# Shaping a minibinder against a Streptosporangiaceae S-adenosyl methyltransferase

The target is an S-adenosyl methyltransferase from Streptosporangiaceae: MNPASIGGGFNASIPNAARMYDYFLGGKDNLPVDREAGERVLKFVPEIPIGIRENRAFLARAIRFLTDQGVRQFLDIGAGLPTQDNVHQVAARYAPGSRTVYVDNDPQVLVHARALLQQSPEVLVAQGDVRRPDEIMSNEAIRAHLDFDQPIAVLLLAILHFVPDSDDPAGIVARIRAALPRGSHVAISHVAVDDRPQVAPEVERVYDNASAQFVSRMSEEIAPLFDGLELAEPGMVNLHQWRPDTRVTEPALGRARNYFLCGVGKIV

The starting minibinder: MTAEEEESERVDRIMDILLEVFGEMNPELADPYREIVAEVRAQARREGLTAEEKARRLVAKLEKYPAFREAARVVLGVRPRR

Predicted structure:
């Protein structure tokens, strides 16, 4: 038995997807190998930092919408390293007393999230793998923290592009849907390569040497992730188009305007 | 409570969280991890170690557990001396 392989898979010698994402956000929880890999990605997709900021802005608008719909319970799968305006903080802004679970499989994320986010009884940080949705939805601590007889919003933001087709990302969403009561929601954001599909192999190649495989998808490959959901208007759109609070001119976003697709769907 | 005492308690809390996360992921290693953390705490108390010295001592004692060691080094901010 190799103790290193049992140690939760933490390896500071290879690029890590969560630490690379932190680098793109300008955070400090990344290592030289993550920054080097991130710079190789940015050479091909320099719009990533703006796109990631827009994804965080979408998260805030989605939570506001969900609280307006009466949702008071949130399950953030693939939560990533803590940032400003985390799910529970945004939810408390609009609906104090809301309960949040953060799920991640990365040990660094789990340690940081428990240290920084699990500061009140409304927040739980649990280990889980999005590729094993039944384990997440049946998790004893999660089910003790959330009431599965009341609406839950599951957030799958910027995570399913790390799920290969062989692991059936649409099937993962279907199993999450099946575990939720009527009135629950699923919010998804996913990198879309429609604008420049020729860059996809270059990005994938960088992640081939990283902790998680990146899977480039076109909009028609992303759309089935929403099957079985009643999409809130405006449906599956780019981030800036989803129920904006203020008008942001598309030229100001540049190529970032087309970098992510997103949507929020209800279980009816 | 002093700033040093606050930082030492932060390090202890992070050490407990590290034990929790890595013990959950590798239950067979939970007891060895606990023993090492307990030893570091005892040394820190006995020798009057600062928060920084305690964190460095933990990382140094984890040679046999590279995943836990690297996670501790990163999360506690332990850097190599020049």
């Amino acid at each position: 038995m190799n103790p290193a392989s049992i140690g939760g898979g933490f390896n500071a010698s290879i690029p890590n997807a969560a630490r690379m994402y932190d680098y793109f956000l300008g955070g400090k929880d990344n290592l030289p190998v993550d920054r080097e890999a991130g710079e190789r990605v940015l050479k091909f997709v320099p719009e990533i930092p703006i796109g990631i900021r827009e994804n965080r802005a979408f998260l805030a608008r989605a939570i506001r919408f969900l609280t307006d719909q009466g949702v008071r319970q949130f399950l953030d799968i693939g939560a990533g390293l803590p940032t400003q305006d985390n799910v529970h903080q945004v939810a408390a802004r609009y609906a104090p007393g809301s309960r949040t679970v953060y799920v991640d499989n990365d040990p660094q994320v789990l340690v940081h999230a428990r240290a920084l986010l699990q500061q009140s009884p409304e927040v739980l940080v649990a280990q889980g793998d999005v590729r094993r949705p039944d384990e997440i939805m049946s998790n004893e601590a999660i089910r003790a923290h959330l009431d599965f007889d009341q609406p839950i919003a599951v957030l799958l933001l910027a995570i399913l592009h790390f799920v290969p087709d062989s692991d059936d990302p649409a099937g993962i969403v279907a199993r999450i849907r099946a575990a939720l009561p009527r009135g629950s929601h699923v919010a998804i954001s996913h990198v879309a390569v429609d604008d420049r599909p020729q860059v996809a192999p270059e990005v994938e190649r960088v992640y081939d040497n990283a902790s998680a495989q990146f899977v480039s998808r076109m909009s028609e490959e992303i759309a089935p992730l929403f099957d079985g959901l009643e999409l809130a208007e405006p449906g599956m759109v780019n981030l800036h188009q989803w129920r904006p609070d203020t008008r942001v001119t598309e030229p100001a976003l540049g190529r970032a305007r087309n970098y992510f697709l997103c949507g929020v769907g209800k279980i009816v | 409570m002093t700033a040093e005492e606050e930082e030492s308690e932060r390090v202890d809390r992070i050490m407990d969280i590290l034990l929790e996360v890595f013990g959950e992921m590798n239950p067979e290693l939970a007891d060895p991890y606990r023993e090492i953390v307990a030893e570091v705490r005892a040394q820190a108390r006995r020798e009057g170690l600062t928060a920084e010295e305690k964190a460095r001592r933990l990382v140094a004692k984890l040679e046999k557990y590279p995943a836990f060691r690297e996670a501790a080094r990163v999360v506690l901010g332990v850097r190599p001396r020049r």

Every structure described here, and every gain or loss in binding, is a computational estimate rather than a measurement.

## Helix 1 against the target's V111–A115 stretch

When I14L, I17A and N26E are modeled together on the starting binder, the predicted complex is greatly stabilized. I14 has no steady partner, whereas L14 lies against the target's H112 and A115. A17, though smaller than isoleucine, still meets target V111, R114 and A115, and loop position 26 gives up only a faint touch. Leucine branches farther from the backbone than isoleucine and may fit better as position 17 shrinks, but no single edit can take the credit. This variant becomes the template, the design that further edits build on.

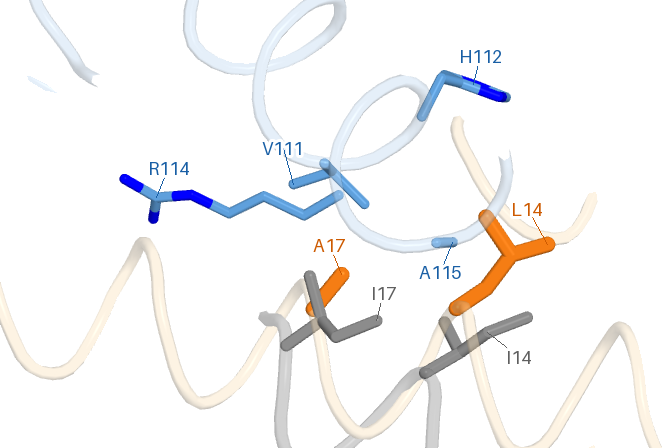
I17A and I14L beside target V111, H112, R114 and A115, with old side chains gray, new ones orange and target residues blue. Dashes in these pictures mark polar contacts in a single prediction; the text follows the consensus of the predictions, so the two can differ.

Combining R13Q, L14F, E24V and E26I yields a binder expected to grip far less firmly than the template. It finds no reliable placement, so only the old contacts offer clues. Valine cannot make E24's salt bridge to target R114, glutamine may miss R13's hydrogen bond to the target's A115 backbone, and phenylalanine may be too bulky at 14.

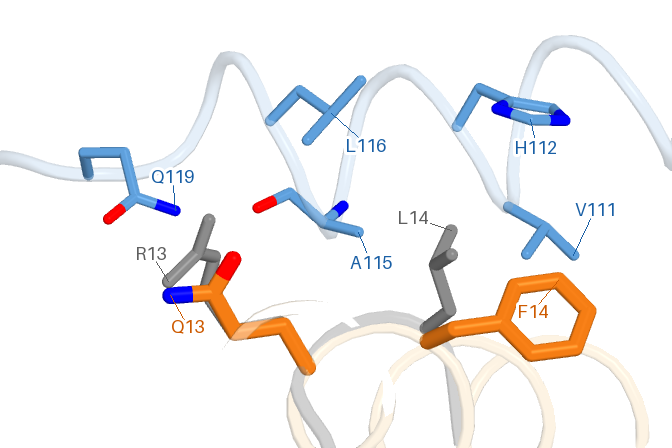
L14F and R13Q laid onto the template's pose, near target H112, A115 and L116.

Predicted engagement of the target by the L14R, L18F, E20F and E24R variant wanes. R14 of the binder keeps target A115 but loses H112, and F18 only grazes target V111, where leucine sat snugly. F20 still leans on the target's R114, but the salt bridges from 20 and 24 are gone. Poorer nonpolar fit and lost charge pairing could both contribute.

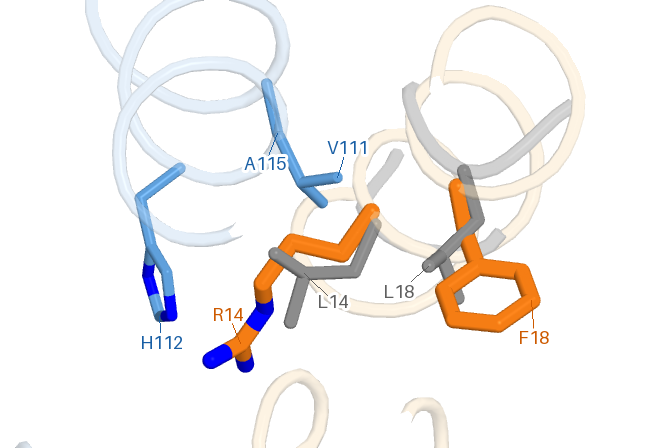
L14R and L18F with target V111, H112 and A115.

Carrying R13K, E24R, E26M and A71N, the binder forms a modeled interaction weaker than the template's. K13 stays against target A115 without the backbone hydrogen bond, and R24 puts a positive charge near target R114, probably turning attraction into repulsion. M26 just brushes target G8. N71 keeps alanine's contact with target F10, although the binder's F22 and V75 lose theirs.

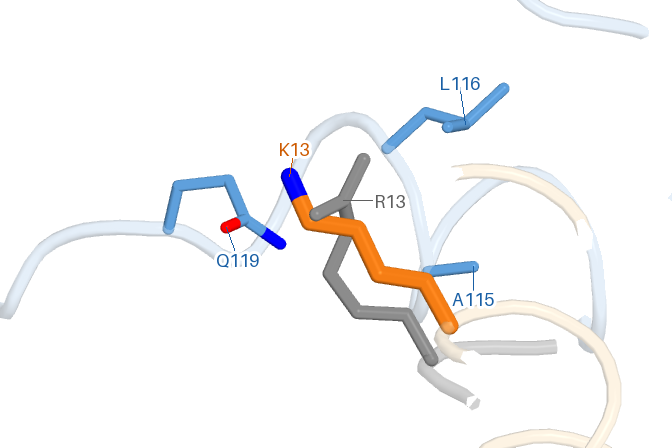
R13K with target A115, L116 and Q119.

## Helix 4 and the surface between target I6 and V111

What M15I, F22V, V40A and A71F do, basically, is boost predicted binding. A71 reaches only target F10, while F71 spans I6, F10, P107, Q108 and V111, linking the target's N-terminal segment to the helix the binder already holds. Position 22 leaves target F10 and, as valine, skims I6; positions 15 and 40 stay off the interface. The new ring plausibly fills a largely nonpolar hollow, perhaps with room made by F22V, though neither edit is tested alone. All four enter the template.

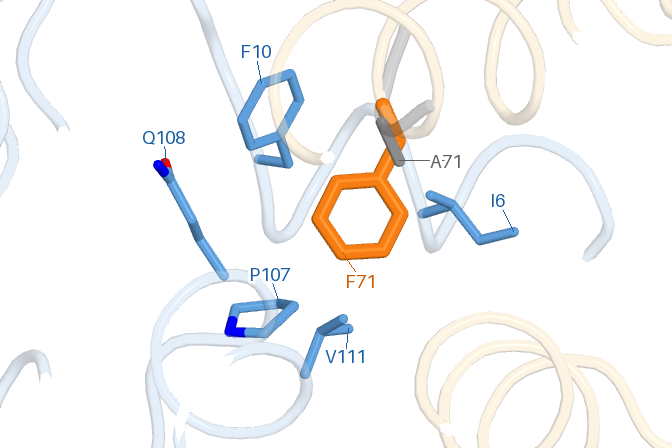
A71F among target I6, F10, P107, Q108 and V111.

When E24R, E26D and F71Y are modeled, the complex is strongly destabilized. R24 again faces the like charge of target R114. In this template E26 rests on target I6 and hydrogen-bonds to its backbone, and the shorter aspartate does neither. Y71 retains target I6, F10 and V111 but loses P107 and Q108, suggesting that its hydroxyl is hard to accommodate.

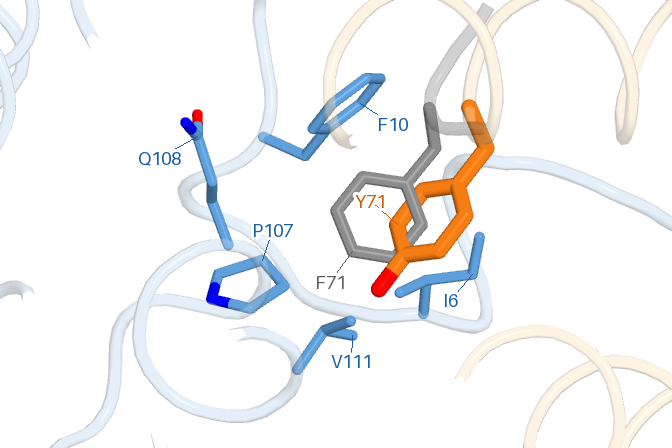
F71Y among target I6, F10, P107, Q108 and V111.

The set R13I, L14D, L18E and E24A yields a binder predicted to hold the target much less firmly, with no dependable bound arrangement. In the template, L14 covers target H112 and A115, and L18 covers V111. Burying carboxylates there would mean stripping away their water, a likely penalty on top of removing R13's hydrogen bond and E24's salt bridge.

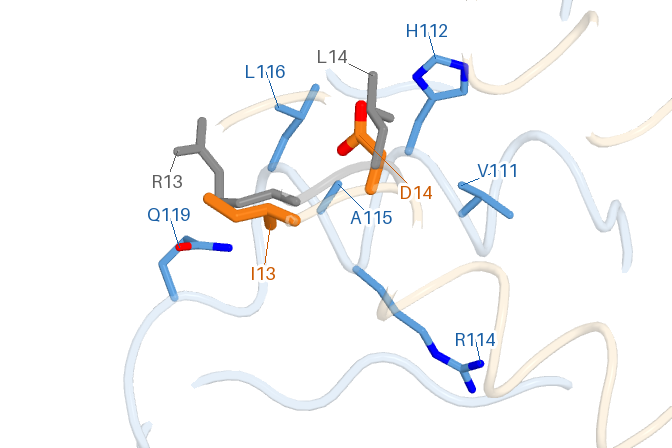
R13I and L14D laid onto the template's pose, near target H112, A115 and Q119.

Computed engagement by the L18N, E26W, E70M and V74N variant falls sharply, and the binder shifts on the target. W26 trades the target's I6 backbone bond for contact with F10 and P107, while M70 settles on target A12. N74 leaves target F10 and L31 for V111 and a hydrogen bond to H112. N18 still meets target V111, now with a polar amide. The new contacts apparently do not repay the lost ones.

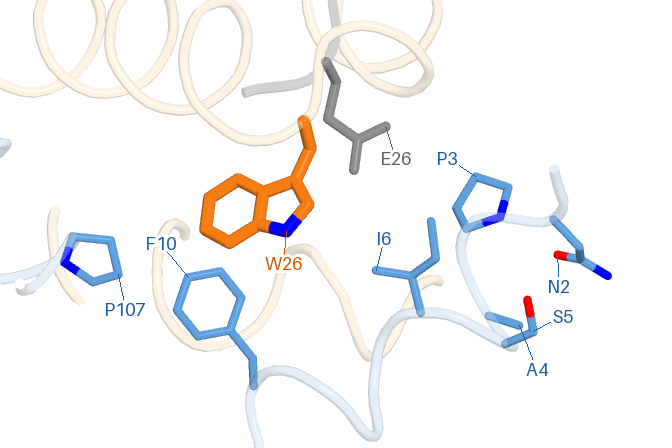
E26W with target S5, I6, F10 and P107.

## The scaffold and the patch around target P107 and R114

Carrying S8N, G23I and A51G, the binder forms a stronger predicted interaction than the template does. None of these positions has a steady target contact before or after. Elsewhere, binder A67 picks up target I6, and V75 picks up target Q108. Replacing a flexible glycine at 23 might steady helix 1, but the contacts do not really explain the gain. All three edits are carried forward.

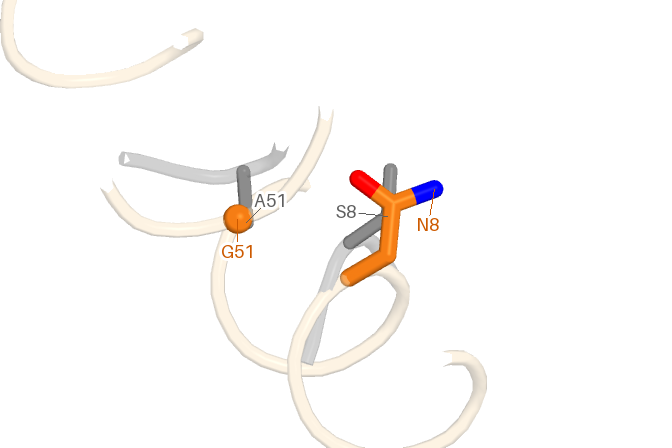
S8N and A51G, with no target residue near enough to draw.

The effect of A17G, V21N, E24F and F68H, basically, is to reduce predicted binding. V21 nestles among target P107, L110, V111 and R114, whereas N21 keeps only V111. G17 hardly reaches the surface alanine covered, and F24 loses the salt bridge without finding another partner. H68 does close up on target I6, but that seems too little to offset the thinner packing along helix 1.

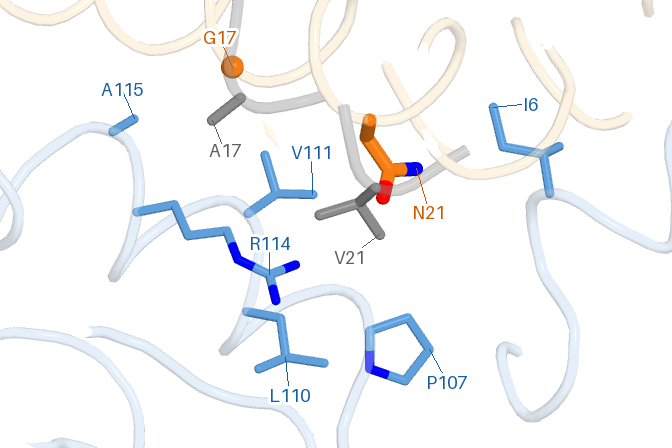
V21N and A17G with target P107, L110, V111, R114 and A115.

When R13K, E20L, V21D and E70H are modeled, the complex is severely destabilized and no convincing pose emerges. In the template, R13 meets target A115 and Q119, E20 meets target R114, and E70 meets target A12. The likeliest trouble is a charge in V21's largely nonpolar niche, though that is only an inference.

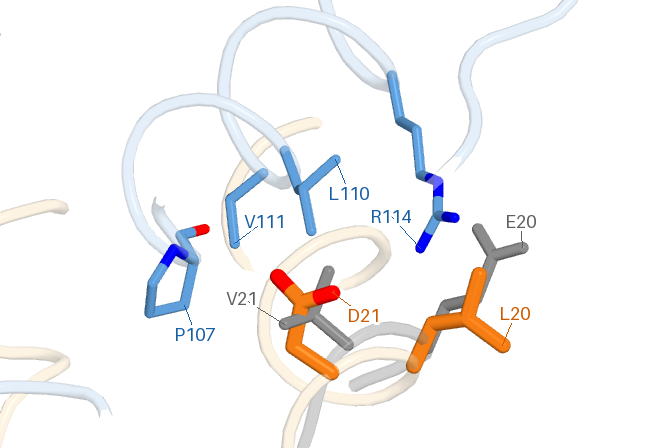
V21D and E20L laid onto the template's pose, near target P107, L110, V111 and R114.

## The loop and helix 4 along the target's N-terminal segment

Modeled engagement by the E26Y, V74I and V75M variant weakens. Y26 lies on target I6 and G7 but lacks glutamate's backbone hydrogen bond and its contact with target S5. I74 and M75 keep the valines' partners, yet the binder moves: V22 and M25 come off target I6, and L14 comes off target H112. The larger side chains may be nudging it out of register.

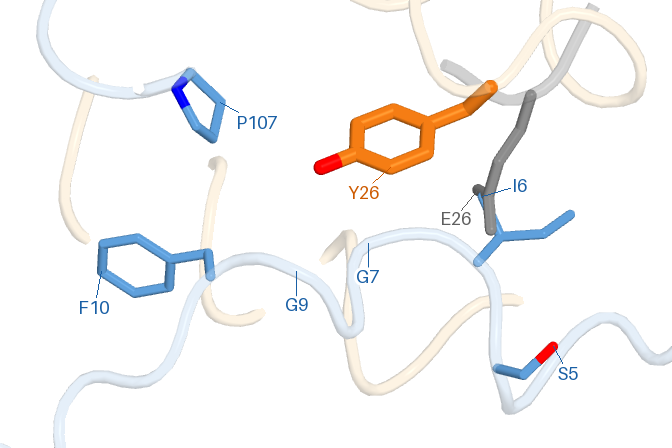
E26Y with target S5, I6, G7 and F10.

Carrying V21L, F71Y and V75I, the binder is expected to interact far more weakly than the template. L21 gains target I6 but loses L110 and R114. Y71 holds only target F10 and P107, while I75 keeps target Q108 and V111. Each edit adds just one heavy atom, so the size of the drop suggests a closely fitted interface with little spare room.

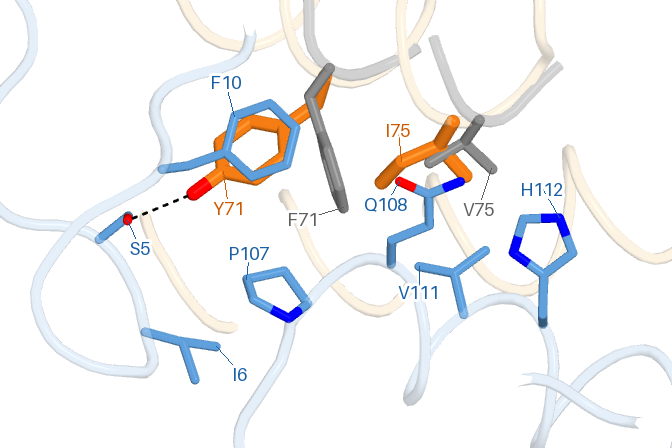
F71Y and V75I with target F10, P107, Q108 and V111.

What R10G, F68M and E70Y do is cut predicted binding heavily. Locally little changes: the binder's position 10 loses a glancing touch on target L116, M68 still skims target I6, and Y70 still meets target A12. Farther away, L14 loses target H112 and L18 loses target V111. Glycine may loosen helix 1, but the edited residues' own contacts do not account for so large a loss.

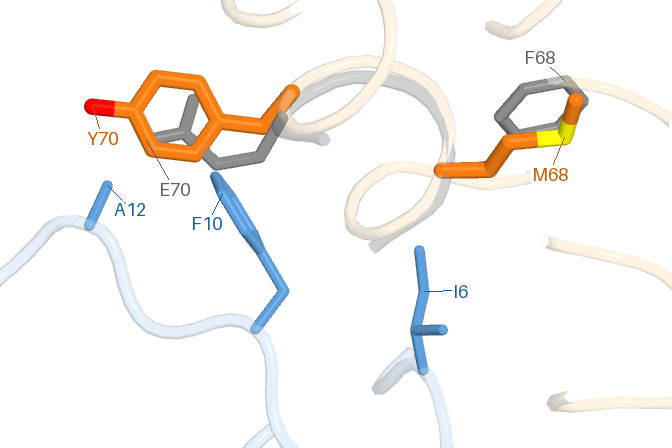
E70Y and F68M with target I6, F10 and A12.

When L18Q, E26D and F71N are modeled, the complex is greatly destabilized, leaving no trustworthy placement. Polar amides replace both the leucine on target V111 and the ring spanning target I6, F10, P107, Q108 and V111. Aspartate may also be too short to reach the target's I6 backbone, so several supports probably fail together.

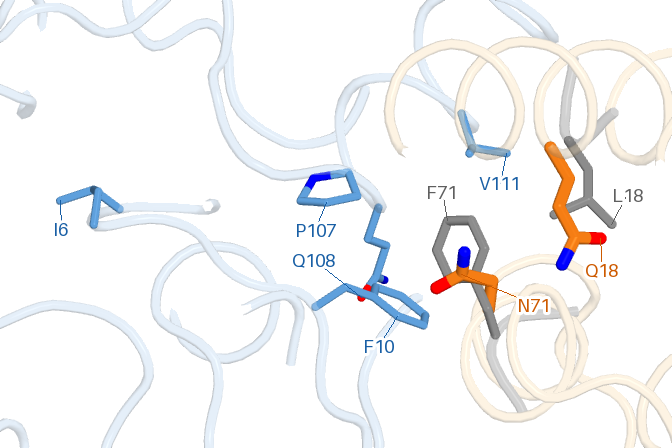
F71N and L18Q with target I6, F10, P107, Q108 and V111.

## The whole interface

The best design overall carries I14L, I17A, N26E, M15I, F22V, V40A, A71F, S8N, G23I and A51G. It is predicted to bind far better than the start, with a confidently modeled interface.

Its sequence: MTAEEEENERVDRLIDALLEVVIEMEPELADPYREIVAEARAQARREGLTGEEKARRLVAKLEKYPAFREFARVVLGVRPRR

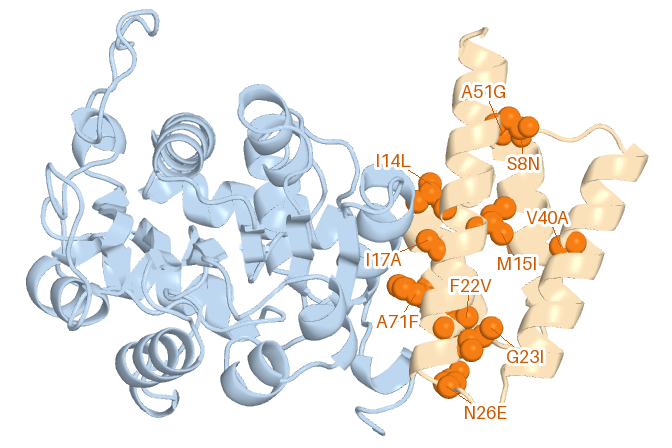
The final complex, with the target pale blue, the binder pale orange and side chains that differ from the start as orange spheres.

The predictions favor a closely sized nonpolar face on the target's P107–A115 stretch: leucines at binder positions 14 and 18, alanine at 17 and valine at 21. On helix 4 they favor phenylalanine at 71, bridging target I6 and F10 to that same stretch, with valines at 74 and 75. Around this core they favor glutamate at 24 to pair with target R114, glutamate at 26 to reach the target's I6 backbone, E20 alongside target R114, and R13 over target A115 and Q119.

They disfavor polar, charged or bulkier residues at 14, 18 and 21, tyrosine or asparagine at 71, loss of the glutamate at 24 or 26, and new glycines in helix 1. Because every variant combines several edits, these preferences are inferred from patterns across variants, and none is established for a single residue.